The target is the TcaA NTF2-like domain-containing protein from Staphylococcaceae. Its site combines an N-terminal loop, a largely nonpolar helix face, and nearby strands and loops. The starting design is a 70-residue minibinder with a leading loop and two helices.

Target sequence: MKFNEGTINDYLKSINDIELGAKSFMKDYTKDLNKSYKKSDYKFIVKYIESNSDLSKYIRSTVKSKKKKQYRRPKFESVNYQDGNVNVTLKKENQNKDSIKSKYVLKYYKADEGYTIQSHEDIKNFTNNNKEDIL

Starting binder: QSPFDFDLSGYSIDELRRLKIDLKAFKKQNIAKARRRTKSPKELAKIIAFLNGFERDVNDALDDAIRRKQ

The predicted pose of the binder on its target:
Amino acid sequence: MKFNEGTINDYLKSINDIELGAKSFMKDYTKDLNKSYKKSDYKFIVKYIESNSDLSKYIRSTVKSKKKKQYRRPKFESVNYQDGNVNVTLKKENQNKDSIKSKYVLKYYKADEGYTIQSHEDIKNFTNNNKEDIL
Amino acid sequence: QSPFDFDLSGYSIDELRRLKIDLKAFKKQNIAKARRRTKSPKELAKIIAFLNGFERDVNDALDDAIRRKQ
């Protein structure tokens, strides 16, 4: 084995592919999250969220109690792989054009090239219309 | 966990130990190149952090391979 620029480029490509996959994962999650709210059914998003997490408990409750919550396609601000995790910062906008910045930590599973959401933080940047209803 | 699988299955322990030396020299060379070519301190710091992560991941794979052969 010989270390060269190709070795570094292969390592970098793997990181870039993981980060692109994380974007696709979060887009799919957002669509199925909307479906879960519309149908009041957590089953549509169970595959995205780390089992038995605080986030899973919170979203299960929210899905049962909230109606007609709908987010538009997320706009990504940053996606950074680090040590088996992907840190995602994005903006979510609802139908009323209220927006919120959200940070997610994803765990990457190399064997199946898959992800789970480990944690979610909403950062305060609200319009007056939606400060109690963020997620 | 490394985002890339390095194939180390054909090397003897002595070859793996040599690769650890070569890895350190390779990182040093690339840091020196980055210092000459990169004007932005912020970009230089990003390149160095990337090279440190690369060296760590490869070195860990080399150590694991040596351990399996002992």
């Amino acid at each position: 084995m010989k270390f060269n620029e190709g070795t570094i480029n292969d390592y970098l490509k793997s990181i870039n592919d993981i980060e692109l996959g994380a974007k696709s994962f979060m887009k799919d999650y957002t669509k199925d999250l909307n479906k879960s709210y519309k149908k009041s059914d957590y089953k549509f998003i169970v595959k995205y969220i780390e089992s038995n997490s605080d986030l899973s408990k919170y979203i299960r409750s929210t899905v049962k109690s909230k109606k007609k919550k709908q987010y538009r396609r997320p706009k990504f601000e940053s996606v950074n792989y680090q040590d088996g995790n992907v840190n995602v910062t994005l903006k979510k906008e609802n139908q009323n054009k209220d927006s919120i910045k959200s940070k997610y930590v994803l765990k990457y599973y190399k064997a199946d090239e898959g992800y789970t959401i480990q944690s979610h933080e909403d950062i305060k940047n609200f319009t007056n219309n939606n400060k109690e209803d963020i997620l | 966990q490394s985002p890339f699988d390095f194939d180390l299955s054909g090397y003897s322990i002595d070859e793996l130990r040599r690769l650890k030396i070569d890895l350190k020299a390779f990182k040093k060379q690339n840091i020196a190149k980055a210092r000459r070519r990169t004007k932005s301190p912020k970009e230089l710091a990003k390149i160095i952090a990337f090279l440190n992560g690369f060296e760590r991941d490869v070195n860990d794979a080399l150590d694991d391979a040596i351990r399996r052969k002992q």

All structures here are models, and every effect on binding is computed from them rather than measured. Each trial makes two changes to the running best, so neither alone can be assigned the outcome.

## Trial 1: D5N+F6Y

The predicted effect of D5N+F6Y on binding is strongly detrimental. In the binder's loop, Asp5 forms a salt bridge with target Lys110, and Phe6 lies against target Met1. Asparagine removes the charge, while tyrosine brings a hydroxyl to a nonpolar contact. Either might explain why the variant cannot be placed reliably.

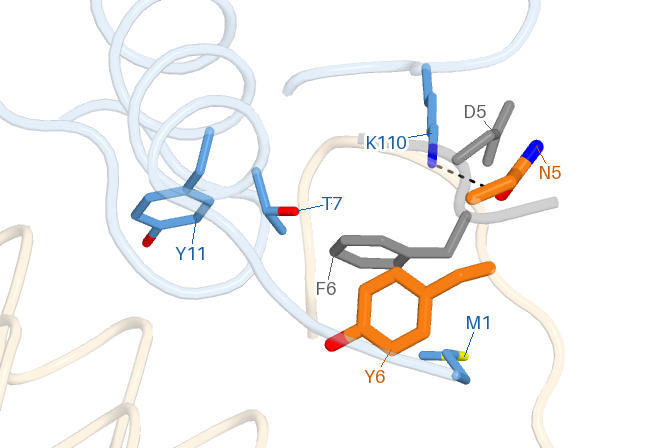
F6Y and D5N near target Met1, Thr7, Tyr11 and Lys110, with old side chains gray, new ones orange and target residues blue. Dashes in these pictures mark polar contacts in a single prediction; the discussion ignores those that don't recur across predictions.

## Trial 2: N30T+G53Y

With N30T+G53Y, the binder likely ranks far below the running best. Its Asn30, in helix 1, grazes target Ile8, and its Gly53, in helix 2, grazes target Tyr11. No dependable complex emerges. A rigid ring may crowd position 53, or β-branched threonine may weaken helix 1.

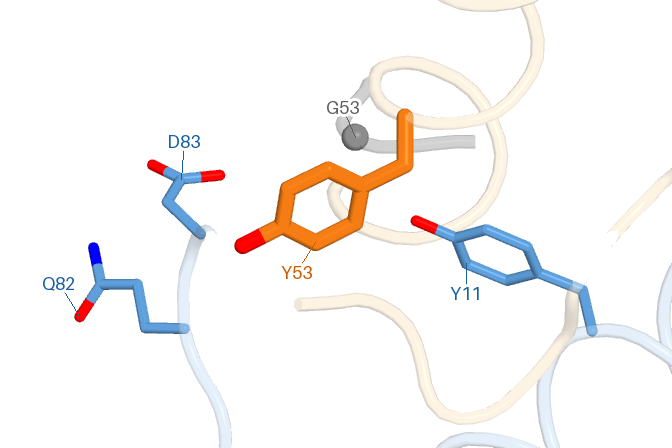
G53Y, overlaid on the earlier pose, near target Tyr11, Gln82 and Asp83.

## Trial 3: D5E+F54I

The D5E+F54I variant is predicted to bind much less strongly, and its position is uncertain. Binder Phe54, in helix 2, covers target Thr7, Ile8 and Tyr11, a patch that isoleucine may be too small to span. Glutamate keeps the charge that pairs with target Lys110 but holds it farther out.

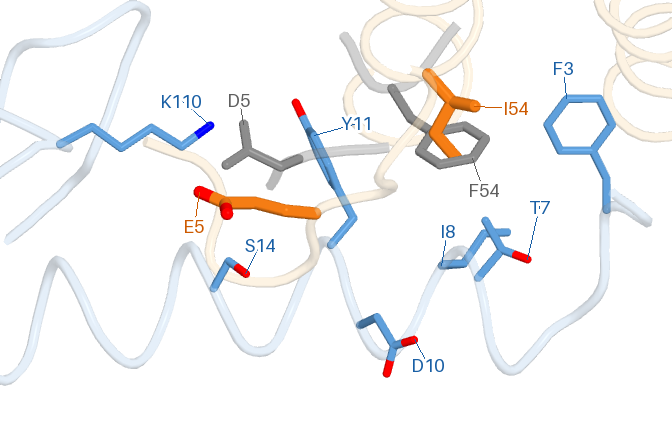
F54I and D5E, overlaid on the earlier pose, near target Thr7, Ile8, Tyr11 and Lys110.

## Trial 4: F4I+L23V

F4I+L23V reads as a gain for predicted binding, and both changes are carried forward. In the binder's loop, Phe4 contacts target Asp10 and Tyr11, whereas Ile4 keeps the tyrosine contact and makes a backbone hydrogen bond to target Lys110. The smaller side chain may let the loop settle differently. Binder Val23, in helix 1, meets target Phe3 as leucine does, and binder Arg56 now packs against its salt-bridge partner, target Asp83.

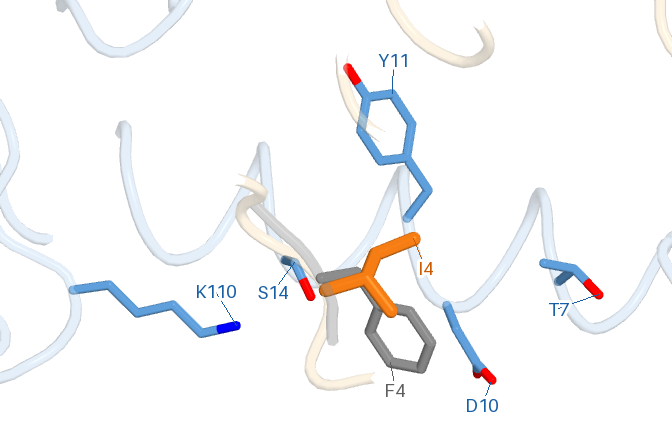
F4I beside target Asp10, Tyr11 and Lys110.

## Trial 5: L19V+D57R

The computed effect of L19V+D57R is severely detrimental, leaving no trustworthy pose. Binder Leu19, in helix 1, touches target Met1, which valine may not reach. Binder Asp57, in helix 2, hydrogen-bonds to target Tyr11 but sits near the like-charged target Asp83. Arginine looks attractive on charge alone, yet its length may disrupt the tyrosine contact.

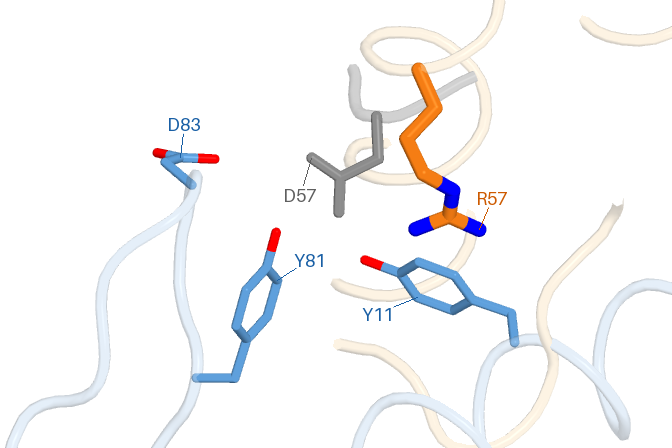
D57R, overlaid on the earlier pose, near target Tyr11, Tyr81 and Asp83.

## Trial 6: S2E+R56K

With S2E+R56K, predicted binding falls far below the running best. Binder Ser2 makes a backbone hydrogen bond to target Lys110, and binder Arg56 pairs with target Asp83. Lysine preserves the charge but lacks arginine's flat guanidinium group, which may matter for packing. The variant's placement is too doubtful to confirm this.

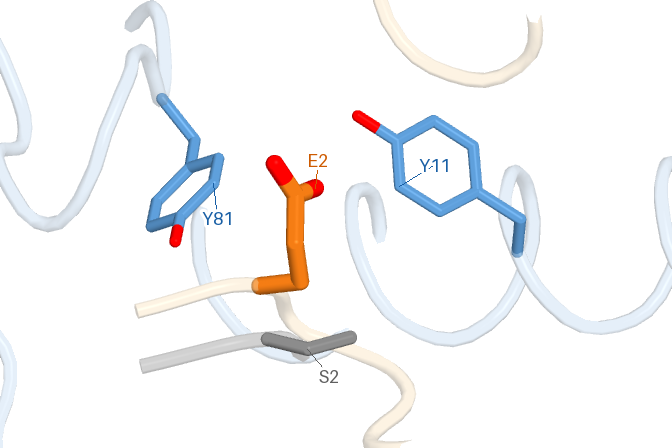
S2E with target Tyr11 and Tyr81.

## Trial 7: R36K+V58I

The R36K+V58I variant is expected to bind less strongly. Binder position 36 has no stable target contact either way, and position 58 still meets target Phe3. Elsewhere, packing is lost between binder Pro3 and target Ile18, and between binder Arg56 and target Asp83. Isoleucine's extra carbon may nudge helix 2.

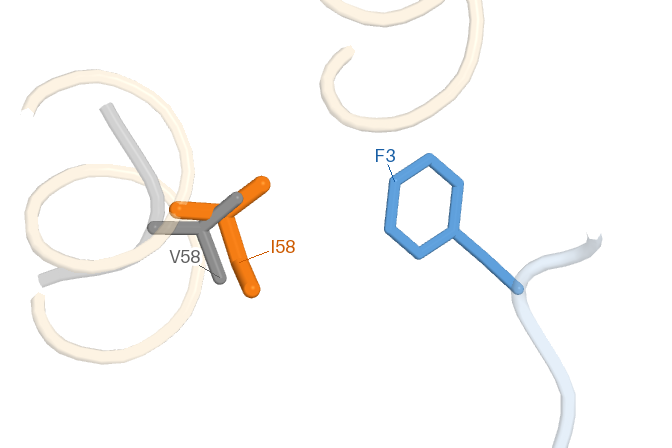
V58I beside target Phe3.

## Trial 8: L8F+L19F

L8F+L19F amounts to a large loss for modelled binding, with no convincing complex. Both binder leucines lie by target Met1, Leu8 only marginally and Leu19 more closely. Two aromatic rings may overfill the space around that methionine.

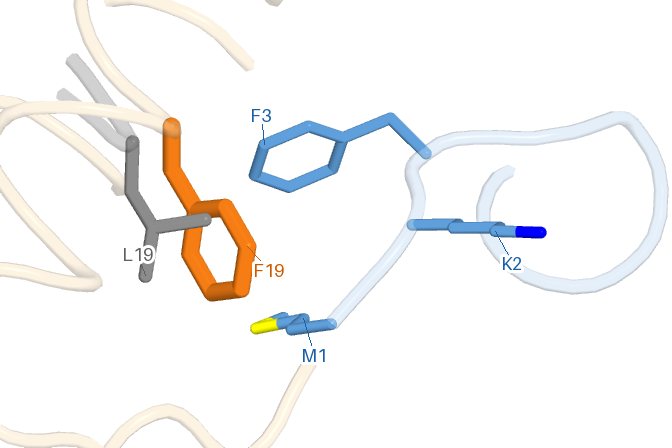
L19F, overlaid on the earlier pose, near target Met1, Lys2 and Phe3.

## Trial 9: Y11L+F54M

The predicted effect of Y11L+F54M is highly unfavorable, and the pose is unresolved. The binder's own Tyr11, in its loop, hydrogen-bonds to the backbone of target Met1, which a leucine side chain cannot do. Methionine keeps binder position 54 nonpolar but offers the target helix no flat ring.

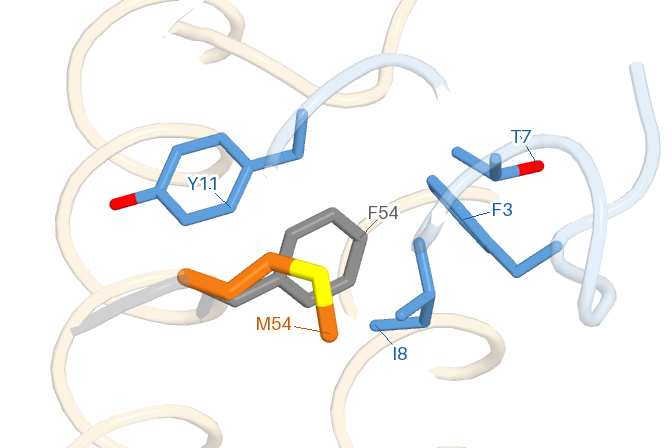
F54M, overlaid on the earlier pose, near target Thr7, Ile8 and Tyr11.

## Trial 10: F6L+V23F

With F6L+V23F, the binder likely ranks above the running best, and it takes that place. Binder Leu6 retains target Met1 but gives up phenylalanine's contact with target Thr7. Binder Phe23 presents a ring to target Phe3, plausibly a broader contact than valine offers. Binder Leu19 also joins that cluster, although Val58 leaves it and binder Tyr11 loses its hydrogen bond to target Met1.

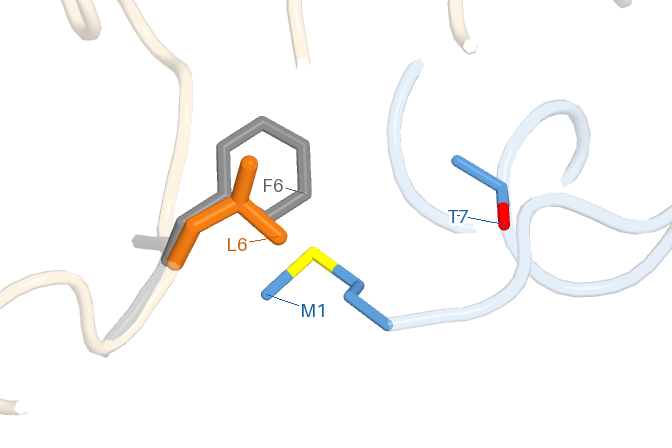
F6L beside target Met1 and Thr7.

## Trial 11: P3K+L19F

The P3K+L19F variant is computed to bind far less strongly. Binder Pro3 nestles among target Tyr11, Ile15, Ile18 and Tyr81, whereas lysine only skims the area, probably because a flexible, charged chain suits this nonpolar patch poorly. Binder Phe19 keeps target Met1 but loses leucine's contact with target Phe3.

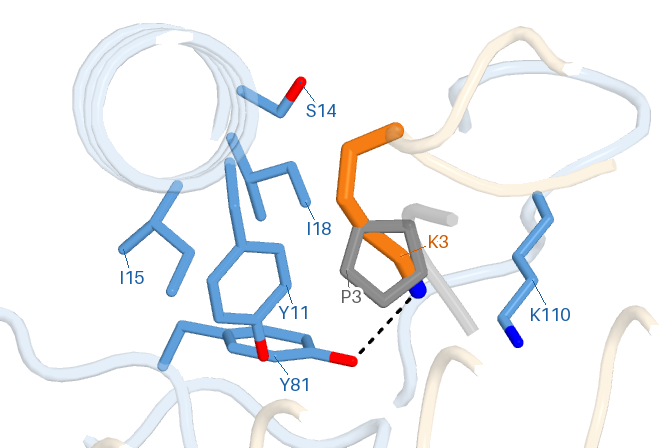
P3K among target Tyr11, Ile15, Ile18 and Tyr81.

## Trial 12: D5I+L8K

D5I+L8K is a loss for predicted binding. Binder Asp5 by now only brushes target Lys110, and isoleucine brushes target Glu113 instead. Binder Lys8 loses leucine's faint contact with target Met1. The pose shifts, and binder Pro3 parts from target Ile18 and Tyr81. That may outweigh new contacts, including a hydrogen bond from binder Ser2 to target Ser14.

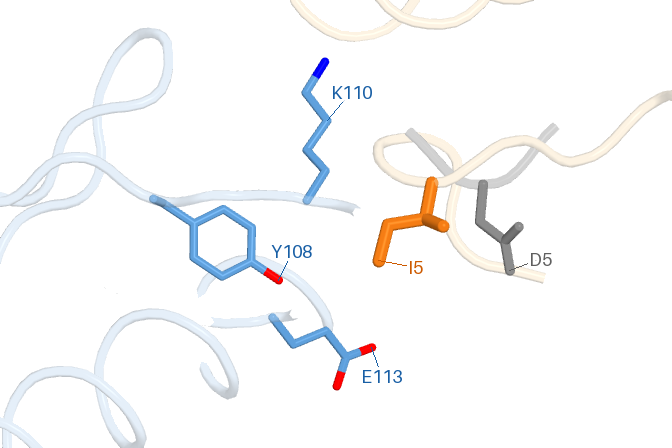
D5I near target Tyr108, Lys110 and Glu113.

## Trial 13: F23V+F26S

The modelled effect of F23V+F26S is sharply detrimental, with no reliable placement. Both binder rings project from helix 1 onto target Phe3, and binder Phe26 also reaches target Asn4 and Ile8. Valine and the small, polar serine probably leave much of this surface uncovered.

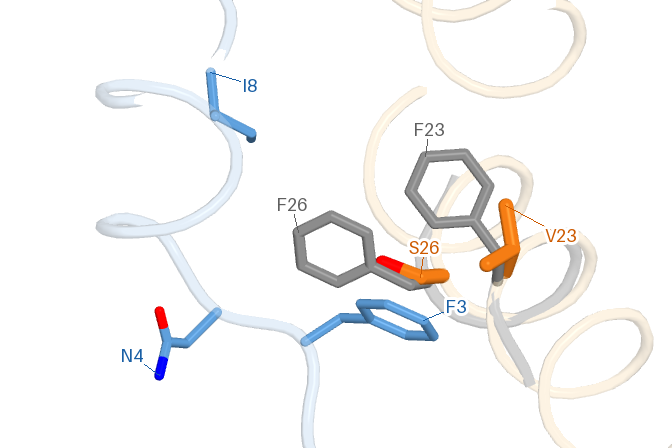
F26S and F23V, overlaid on the earlier pose, near target Phe3, Asn4 and Ile8.

## Trial 14: D22V+D57I

With D22V+D57I, expected binding drops far below the running best, and no clear pose remains. Binder Asp22 rests against target Phe3, while binder Asp57 now hydrogen-bonds to target Tyr11 and Tyr81. Isoleucine removes the like charge near target Asp83 but cannot make those bonds. Both replacements are also β-branched, which may strain the helices.

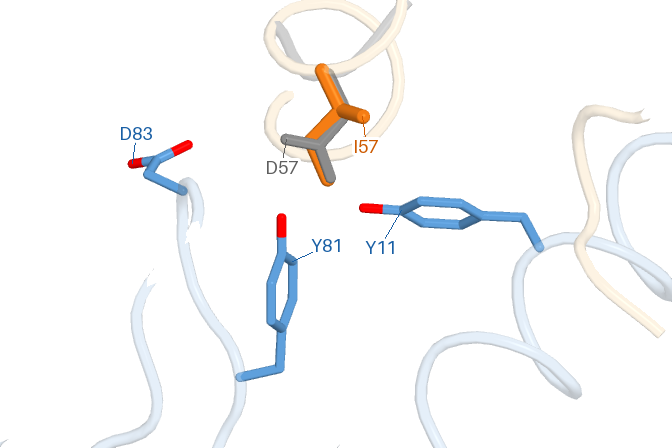
D57I, overlaid on the earlier pose, near target Tyr11, Tyr81 and Asp83.

## Trial 15: Y11W+N30Y

The Y11W+N30Y variant is predicted to bind less strongly. Binder Trp11 lies against target Met1 as tyrosine does, and binder Tyr30 turns a marginal contact with target Ile8 into closer packing. These contacts do not explain the decline.

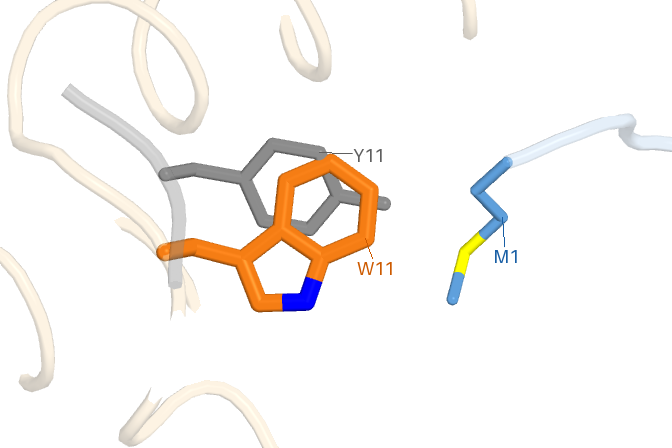
Y11W beside target Met1.

## Trial 16: F23L+A61V

F23L+A61V comes out as a loss for computed binding. Binder Leu23 still meets target Phe3, though without a ring, and binder position 61 has no steady contact either way. Binder Pro3 loses target Ile18, and binder Asp57 loses target Tyr81. Polar gains, including the restored salt bridge from binder Asp5 to target Lys110, apparently do not compensate.

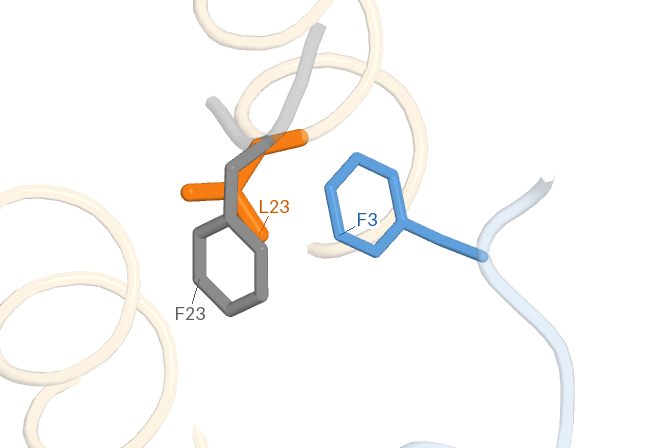
F23L beside target Phe3.

## Trial 17: F50Y+R56M

The predicted effect of F50Y+R56M is very unfavorable, and the complex is poorly defined. Binder Phe50, in helix 2, contacts target Tyr11 and Leu12, where an added hydroxyl may be costly to bury. Uncharged methionine at binder position 56 cannot form the salt bridge to target Asp83.

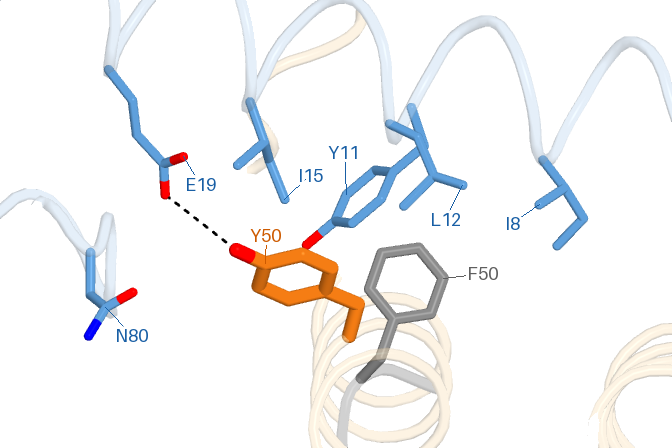
F50Y near target Ile8, Tyr11, Leu12 and Ile15.

## Trial 18: L8D+F54W

With L8D+F54W, the binder likely ranks far below the running best and has no credible pose. Aspartate at binder position 8 puts a charge near the nonpolar target Met1. Tryptophan at binder position 54 may be too large for the target helix face. Together with the isoleucine and methionine variants, this suggests a preference for phenylalanine's shape.

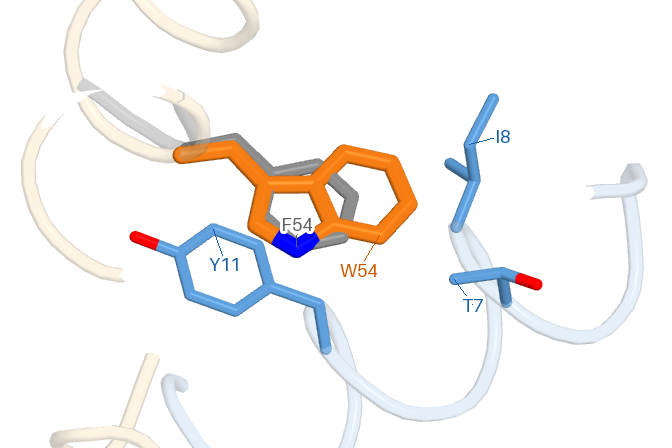
F54W, overlaid on the earlier pose, near target Thr7, Ile8 and Tyr11.

## Trial 19: L6W+G53M

The L6W+G53M variant is predicted to bind more strongly, and both changes are kept. Binder Trp6 reaches target Met1 and Phe3, where leucine meets only the former. Binder Met53 replaces glycine's glancing contact with packing against target Tyr11, Tyr81 and Gln82. Its flexible chain may fit where the tyrosine of trial 2 could not. Binder Gln1 gains a backbone hydrogen bond with target Tyr108, while binder Pro3 loses target Tyr11 and binder Tyr11 loses target Met1.

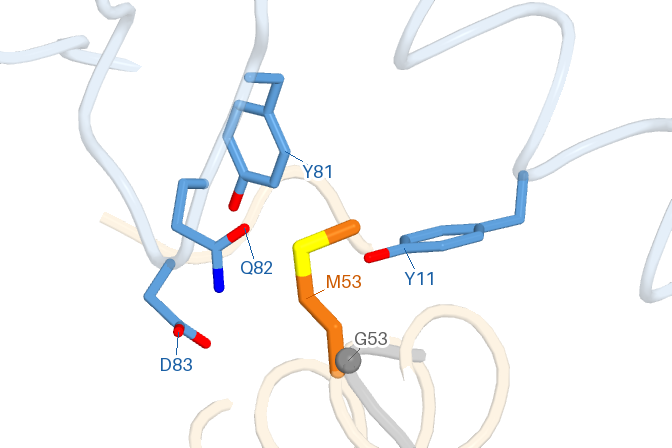
G53M among target Tyr11, Tyr81, Gln82 and Asp83.

## The resulting design

The overall best comes from trial 19 and differs from the start by F4I+F6W+L23F+G53M. Its predicted binding is far better than the starting design's, and its interface is modelled with confidence.

Final binder: QSPIDWDLSGYSIDELRRLKIDFKAFKKQNIAKARRRTKSPKELAKIIAFLNMFERDVNDALDDAIRRKQ

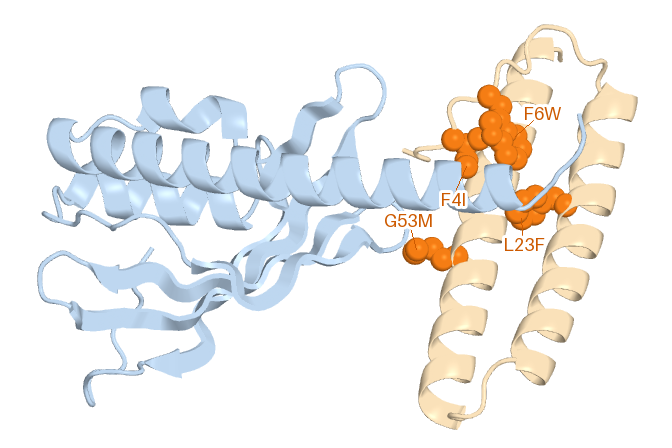
The whole final complex, with the target pale blue, the binder pale orange and side chains that differ from the start as orange spheres.

The predictions favor a largely nonpolar enclosure for target Met1 and Phe3, built from binder Trp6, Leu19, Phe23 and Phe26. Along the target helix they favor phenylalanine at binder positions 50 and 54, with flexible Met53 reaching toward the neighboring strand. In the binder's loop, compact Pro3 and Ile4 supply packing while backbone hydrogen bonds engage target Tyr108 and Lys110. The favored polar anchors are binder Arg56, paired with target Asp83, and binder Asp57, bonded to target Tyr11 and Tyr81.

Although paired changes leave individual contributions uncertain, the predictions argue against replacing those anchors, resizing binder Leu19 or Phe54, shrinking the rings at binder positions 23 and 26, or placing charge at binder positions 3 and 8.